Substitutions in a nanobody against the ATP synthase epsilon chain

The target was the ATP synthase epsilon chain from Planctomycetota, possibly a single domain of it: MADLRLVLVTPEKTLFDRPVASLQVPLFDGGAGVYPGRAPLVGRLGAGVLRLRGAGGESESYFIDGGFVQVKGPVVSVLTNSAVECGQISRRVAQQQLSAVLAERAALDEEYRSKARRIETARRRLQAAGRE

The starting nanobody, numbered sequentially rather than by an antibody scheme: QVQLVESGGGLVQPGGSLRLSCVASGFTSSNTYNNWFRQAPGKEREFVAGVFSIGNAKYYADSVKGRFTVSRDDAKNTVYLQMNSLKPEDTGVYYCKRLVLTTGKELWGQGTQVTVSS

Co-folded model of the target and the binder:
């Protein structure tokens, strides 16, 4: 029995809704494990790796780009800007994306904050490339 | 029995504003993700904006960022779409959608027409 149910949503659609045995979520201030019987949680997600474990011990990893998580009973709801299976991330392309963001000019406070977030996301995406 | 009903559509000149409402009967906003989609004649339905019940997180299509604002009023079980600086390309039927996160069920409204004509 998987005991948890993950509902993973992007702004445009539900990516999947399926049973899982456990999760590792990338909270803004550090990773957290989610297991059956965990107390209710509402948290802001950072950019990072969402790891799922199935009932048979199988593992899947997705790079997600911020959002929110709610744990309520057996249901874990994750809303994120995007989710990409880590094995599908090209390290070369991720490195090119990081270089491009680093090269951008920012003149306004708003632009500086946006660039900083995008640099951090790009760095974490590169780190996640190829992870299981 | 849960129903979503859109209202507030109409005809407006470019640069004008409209506010759409989506009212859900017999249902609370708890554990939901609420979206607006639009469909122009001959085109596929496209995402416009969404608001997540947790943390009131808001998301927008690039084509509407800075011009549209999504919001919700839990007391009235209503989701709004404030549309400013409207352009002819915003013309279409606007649909609200509600995803009930605990069941995975999607509910759709019937749509409201928005026409932006020069």
């Amino acid at each position: 029995m998987a005991d948890l149910r993950l509902v993973l949503v992007t702004p445009e659609k539900t990516l999947f809704d399926r049973p899982v045995a456990s999760l590792q979520v990338p909270l803004f201030d550090g990773g957290a494990g989610v297991y059956p019987g965990r107390a209710p949680l509402v948290g802001r997600l950072g950019a990072g790796v969402l790891r799922l474990r199935g009932a048979g011990g199988e593992s899947e990893s997705y790079f997600i780009d911020g959002g929110f998580v709610q744990v309520k009973g057996p249901v874990v709801s994750v809303l994120t800007n995007s989710a990409v299976e880590c094995g599908q991330i090209s390290r070369r392309v991720a490195q090119q994306q990081l270089s491009a963001v680093l090269a951008e000019r920012a003149a306004l406070d708003e632009e500086y904050r946006s660039k900083a977030r995008r640099i951090e996301t790009a760095r974490r995406r590169l780190q996640a490339a190829g992870r299981e | 029995q849960v129903q979503l009903v859109e209202s507030g559509g109409g005809l407006v000149q470019p640069g004008g504003s409209l506010r759409l409402s989506c009212v859900a009967s017999g249902f609370t906003s708890s554990n939901t993700y609420n979206n607006w989609f639009r469909q122009a004649p001959g085109k596929e339905r496209e995402f416009v904006a969404g608001v997540f019940s947790i943390g009131n997180a808001k998301y927008y299509a690039d084509s509407v960022k800075g011009r549209f604002t999504v919001s919700r009023d839990d007391a009235k079980n209503t989701v709004y779409l404030q549309m400013n600086s409207l352009k002819p390309e915003d013309t279409g039927v606007y649909y609200c959608k509600r995803l009930v996160l605990t069941t995975g069920k999607e509910l759709w409204g019937q749509g409201t027409q928005v026409t932006v004509s020069s």

All structures and binding effects here were computed, and only experiments could confirm them.

The first step, Thr103→Asp in the nanobody's CDR3 loop, left expected binding about the same. Neither version could be placed reliably on the target, so there were no contacts to interpret. The starting design remained the incumbent, the best so far and the basis for the next substitution.

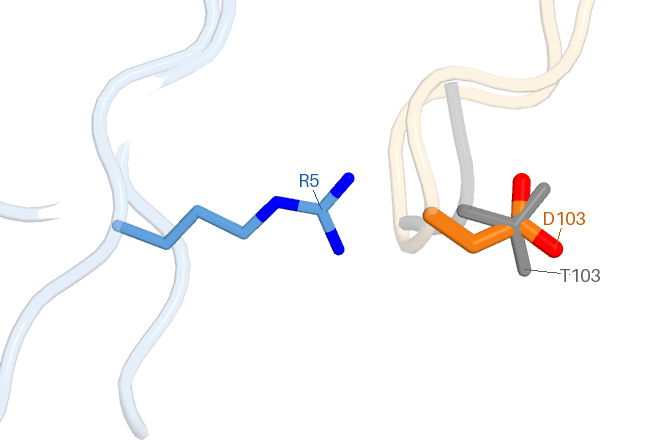
Thr103→Asp, with the old side chain in gray, the new one in orange and target Arg5 in blue. The close-ups each come from a single predicted structure, whose polar contacts are dashed; the discussion ignores those that don't recur across predictions.

With Leu101→Phe, also in CDR3, the nanobody was expected to be a far stronger binder. It now took up a defined position, with Phe101 against the target's strand residues Val7, Val9 and Ser77. A broad aromatic ring plausibly covered this mostly nonpolar patch better than leucine could. This design became the incumbent.

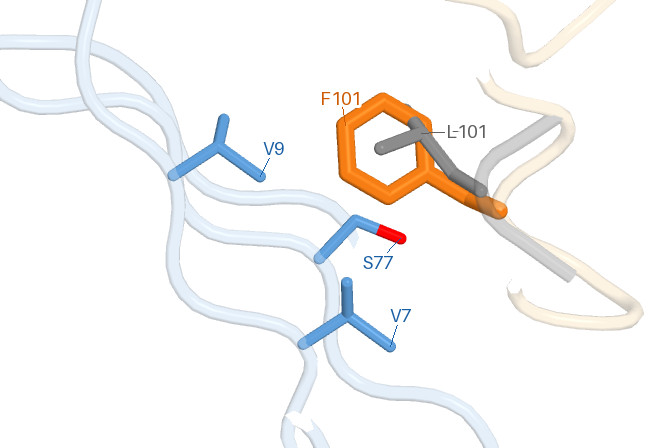
Leu101→Phe with target Val7, Val9 and Ser77.

Tyr33→Lys in CDR1 gave what was expected to be a weaker binder. The tyrosine had rested against target Pro11 and Leu79 and hydrogen-bonded to the Pro11 backbone. Lysine kept the Pro11 contacts and added target Val9 and a bond to the Thr10 backbone, but it left Leu79, and binder Asn31 lost its hydrogen bond to target Ser77. The new contacts apparently could not replace the ring's fit.

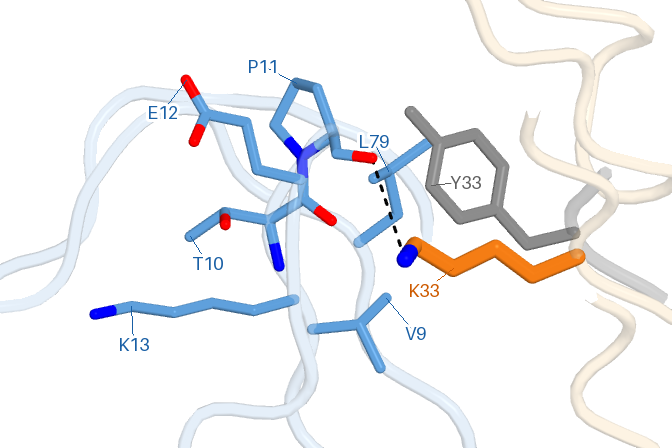
Tyr33→Lys with target Val9, Thr10, Pro11 and Leu79.

At the same position, Tyr33→Val was expected to make a far weaker binder. No dependable complex emerged. Valine is hydrophobic but short and has no hydroxyl, so it probably could neither span target Pro11 and Leu79 nor replace the hydrogen bond. Tyr33 stayed.

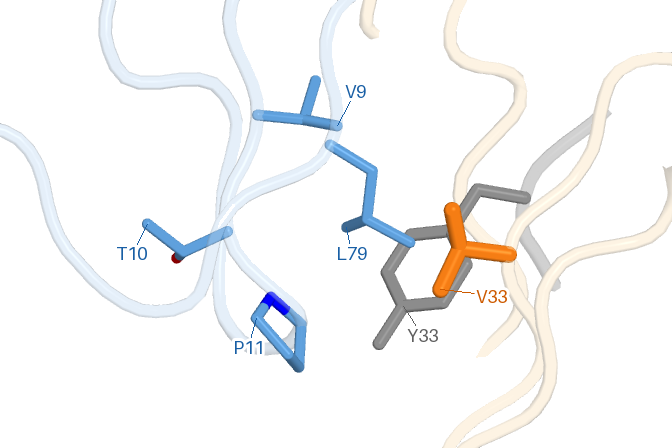
Tyr33→Val beside target Val9, Thr10, Pro11 and Leu79.

The next step, Lys97→Arg at the start of CDR3, weakened expected binding. Lysine had only grazed target Glu12, and arginine merely brushed Lys13 and Thr14. Elsewhere, binder Ile54 lost contact with target Phe68, and binder Glu106 lost its hydrogen bond to target Thr14. Although the charge was conserved, the bulkier group may have shifted the nanobody.

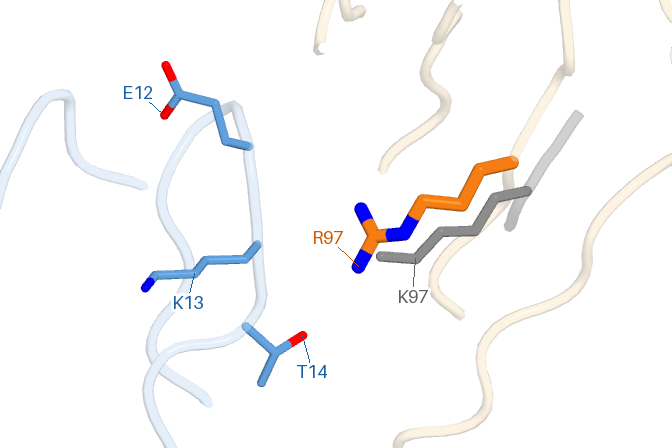
Lys97→Arg with target Glu12, Lys13 and Thr14.

Leu99→Val and Phe101→Ile came together in CDR3, and the variant was expected to be a weaker binder. Val99 still met target Val9, as leucine had. Ile101 lay against target Ser77 and bonded to it through its own backbone, but gave up Val7 and Val9. Hydrogen bonds to target Glu12 and Thr14 appeared, while binder Asn31, Ile54 and Tyr59 lost their contacts with target Ser77, Gln70 and Leu79, respectively. Lost packing may have outweighed the polar gains, though neither substitution could be blamed alone.

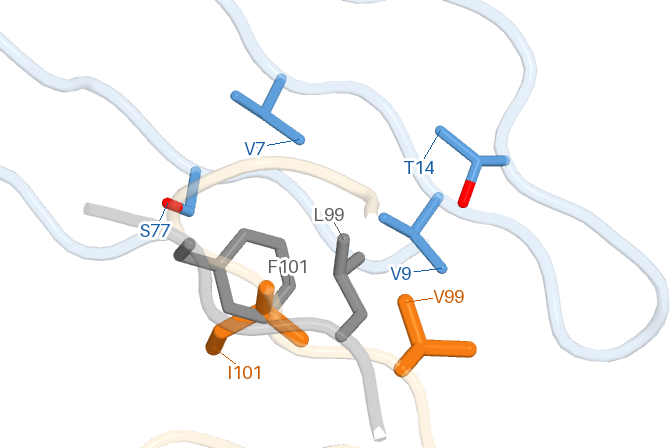
Leu99→Val and Phe101→Ile with target Val7, Val9, Thr14 and Ser77.

Pairing Asn31→Ile in CDR1 with Leu99→Gly in CDR3 produced a design expected to be a far weaker binder. Its placement on the target became uncertain. Isoleucine could not reproduce asparagine's hydrogen bond to target Ser77, and glycine had no side chain to lay against target Val9. Either loss could have mattered.

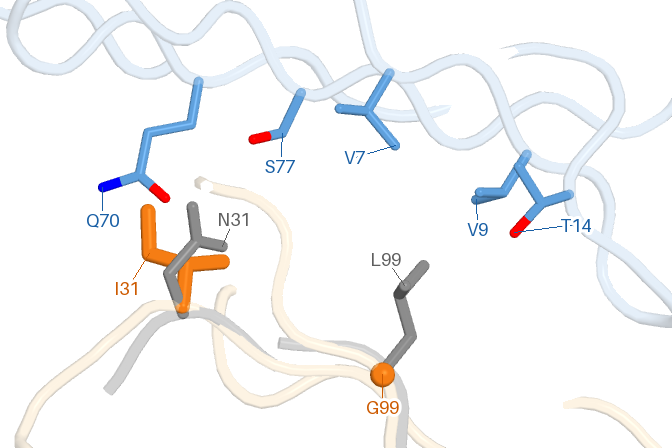
Asn31→Ile and Leu99→Gly, laid onto the earlier design's pose, with target Val7, Val9, Thr14, Gln70 and Ser77.

Leu99→Ala, made alone, was also expected to yield a much weaker binder. Shortening this one side chain was enough to leave the complex unresolved, which suggested that leucine's reach to target Val9 helped anchor CDR3. The incumbent still carried only Leu101→Phe.

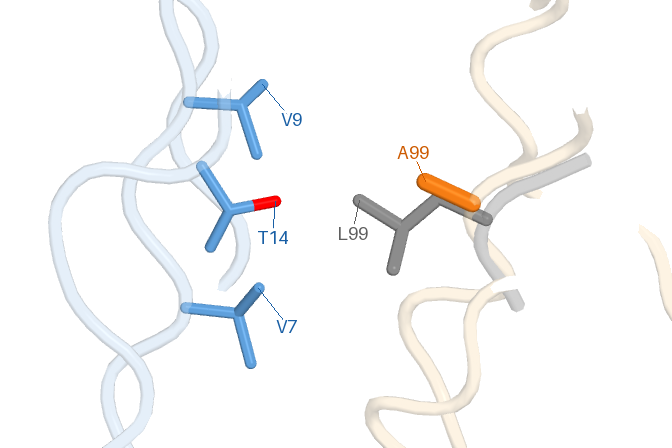
Leu99→Ala with target Val7, Val9 and Thr14.

After Thr103→Glu in CDR3, expected binding was essentially unchanged, and threonine was kept. Its backbone had hydrogen-bonded to target Arg5, whereas glutamate made only glancing contact with that residue. Placing opposite charges near each other did not produce a salt bridge in the model.

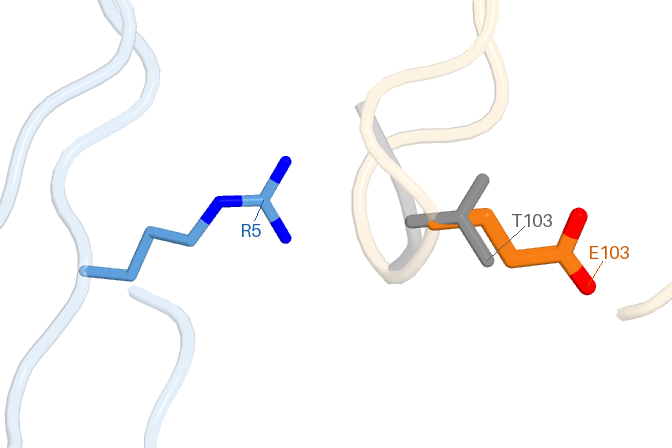
Thr103→Glu beside target Arg5.

The CDR3 combination of Phe101→Ile and Thr103→Gln was expected to be a far weaker binder. Ile101 retained target Val7 but lost Val9 and Ser77, and Gln103 only skimmed target Arg5, without the backbone bond. Binder Tyr33 gained contact with target Val9, while binder Glu106 lost its bond to target Thr14. Both Ile101 variants covered less of the phenylalanine's patch, hinting that the ring mattered, although neither isolated that substitution.

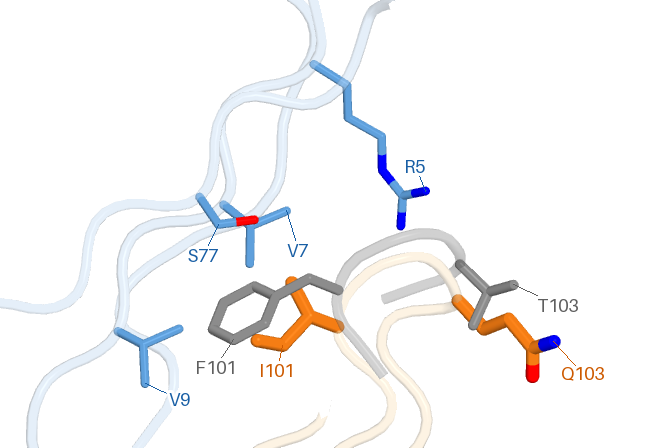
Phe101→Ile and Thr103→Gln with target Arg5, Val7, Val9 and Ser77.

In CDR2, Ile54→Val made the nanobody a stronger predicted binder. Valine, one carbon smaller, sat against target Phe68 and Gln70 just as isoleucine had, so the local contacts did not explain the gain. Binder Tyr33 now also reached target Val9, perhaps because the nanobody settled a little differently. The new incumbent carried Val54 and Phe101.

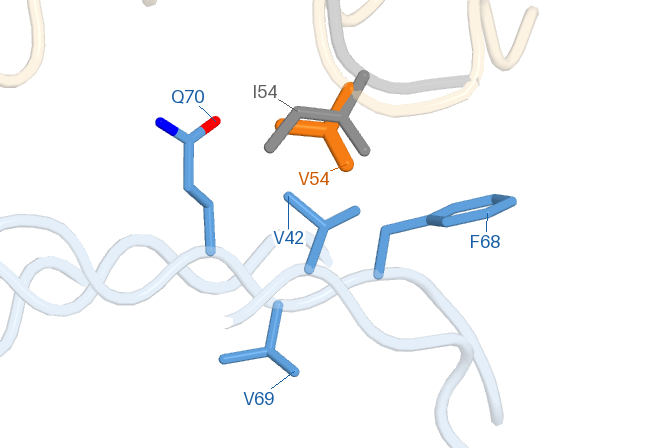
Ile54→Val with target Val42, Phe68, Val69 and Gln70.

Tyr59→Phe in CDR2, together with Thr102→Val in CDR3, was expected to bind about as well as the incumbent. Either ring at position 59 lay against target Pro11 and Leu79, and position 102 bonded to target Arg5 through its backbone in both designs. Binder Asn31 gained a hydrogen bond to target Gln70. The removed hydroxyls seemed dispensable, but the pair was not carried forward.

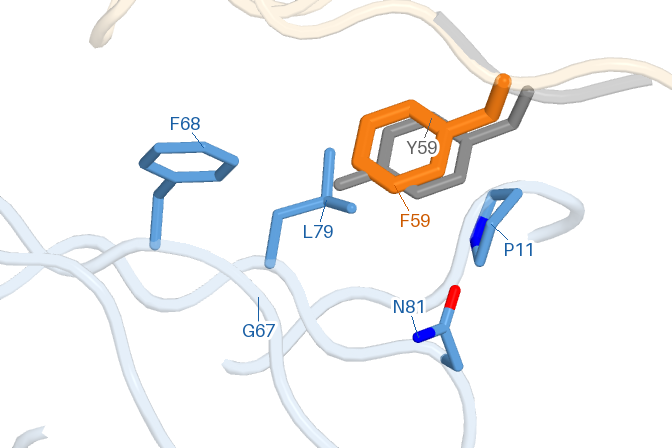
Tyr59→Phe with target Pro11, Gly67, Phe68, Leu79 and Asn81.

Combining Phe52→Leu in CDR2 with Gly104→Ala in CDR3 led to a much weaker expected binder. The model no longer settled on a binding arrangement. Phe52 had pressed against target Phe68 and Leu79, while Gly104 had scarcely met target Arg5 and Asp17. Leucine may have covered the hydrophobic patch poorly, or alanine may have restricted the loop; this step could not separate the two.

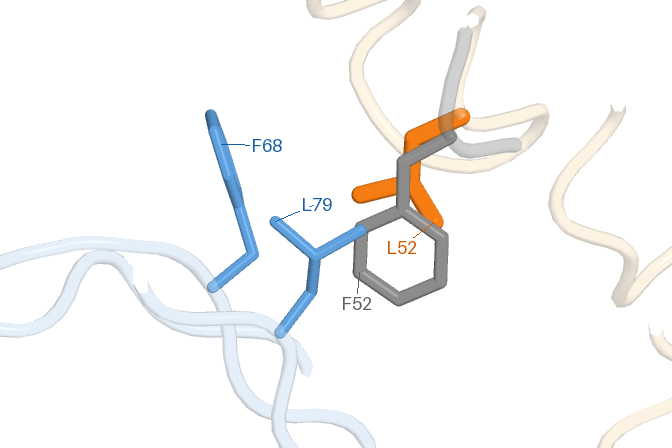
Phe52→Leu with target Phe68 and Leu79.

Ala57→Leu in CDR2 was expected to give a far weaker binder. Both side chains contacted target Phe68, but with leucine, binder Tyr33 and Leu99 lost target Val9, and binder Asn31 lost its bond to target Ser77. The extra bulk probably pushed other parts of the interface apart.

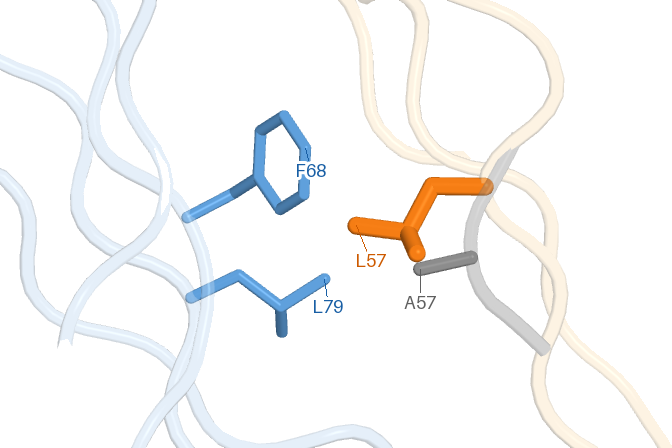
Ala57→Leu beside target Phe68 and Leu79.

With Phe52→Trp in CDR2 and Gly104→Ser in CDR3, the design was expected to be a stronger binder. The larger indole ring kept target Phe68 and Leu79 and extended to Ser77 and Val78. Serine nestled against target Asp17 and hydrogen-bonded to it, where glycine had hardly made contact. Binder Asn31 gained a bond to target Gln70, binder Val54 exchanged target Phe68 for Val42, and binder Phe101 lost a backbone bond to target Arg5. Wider packing, new hydrogen bonding or both could have accounted for the gain, and both substitutions entered the incumbent.

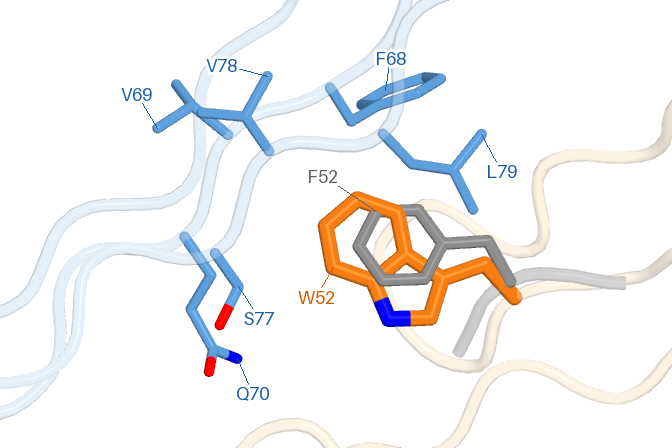
Phe52→Trp with target Phe68, Ser77, Val78 and Leu79.

Ser30→Asp in CDR1 made no appreciable difference to expected binding. Serine had no consistent partner on the target, and aspartate only grazed target Lys72, apparently too lightly for the charge to help. Serine was retained.

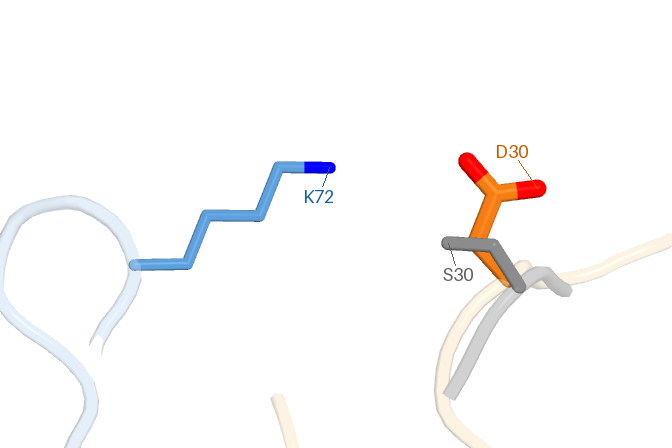
Ser30→Asp with target Lys72.

The best design overall carried Phe52→Trp, Ile54→Val, Leu101→Phe and Gly104→Ser. It had a confidently modelled interface and was expected to be a far stronger binder than the starting nanobody.

Its sequence: QVQLVESGGGLVQPGGSLRLSCVASGFTSSNTYNNWFRQAPGKEREFVAGVWSVGNAKYYADSVKGRFTVSRDDAKNTVYLQMNSLKPEDTGVYYCKRLVFTTSKELWGQGTQVTVSS

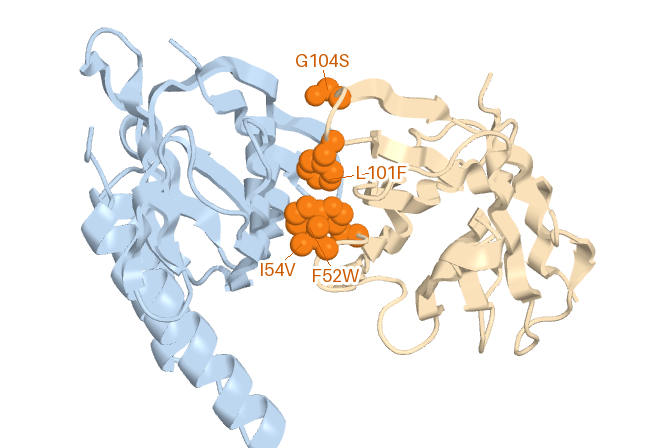
The final complex, with the target in pale blue, the nanobody in pale orange and the side chains that differ from the start as orange spheres.

Taken together, the predictions favored a binder that covered the target's hydrophobic strands with large side chains: Phe101 over target Val7 and Val9, Leu99 on Val9, Tyr33 across Val9, Pro11 and Leu79, and an aromatic ring at position 52 over Phe68 and Leu79. Tryptophan did best there, though it was tested only alongside Ser104. Nearby, they favored smaller side chains, valine at binder position 54 and alanine at 57. Binder Tyr59 added packing on target Pro11 and Leu79, and framework Phe37 and Phe47 lay against target Glu12.

Around this core, the favored design used polar side chains for hydrogen bonds, from binder Asn31 to target Gln70 and Ser77, Asn35 to the Pro11 backbone, Ser104 to Asp17 and Glu106 to Thr14. The predictions argued against shortening binder Leu99, giving up the rings at 33, 52 or 101, enlarging Ala57 to leucine or replacing Lys97 with arginine. Acidic residues at binder positions 30 and 103 brought no expected benefit, despite the positive charges nearby on the target.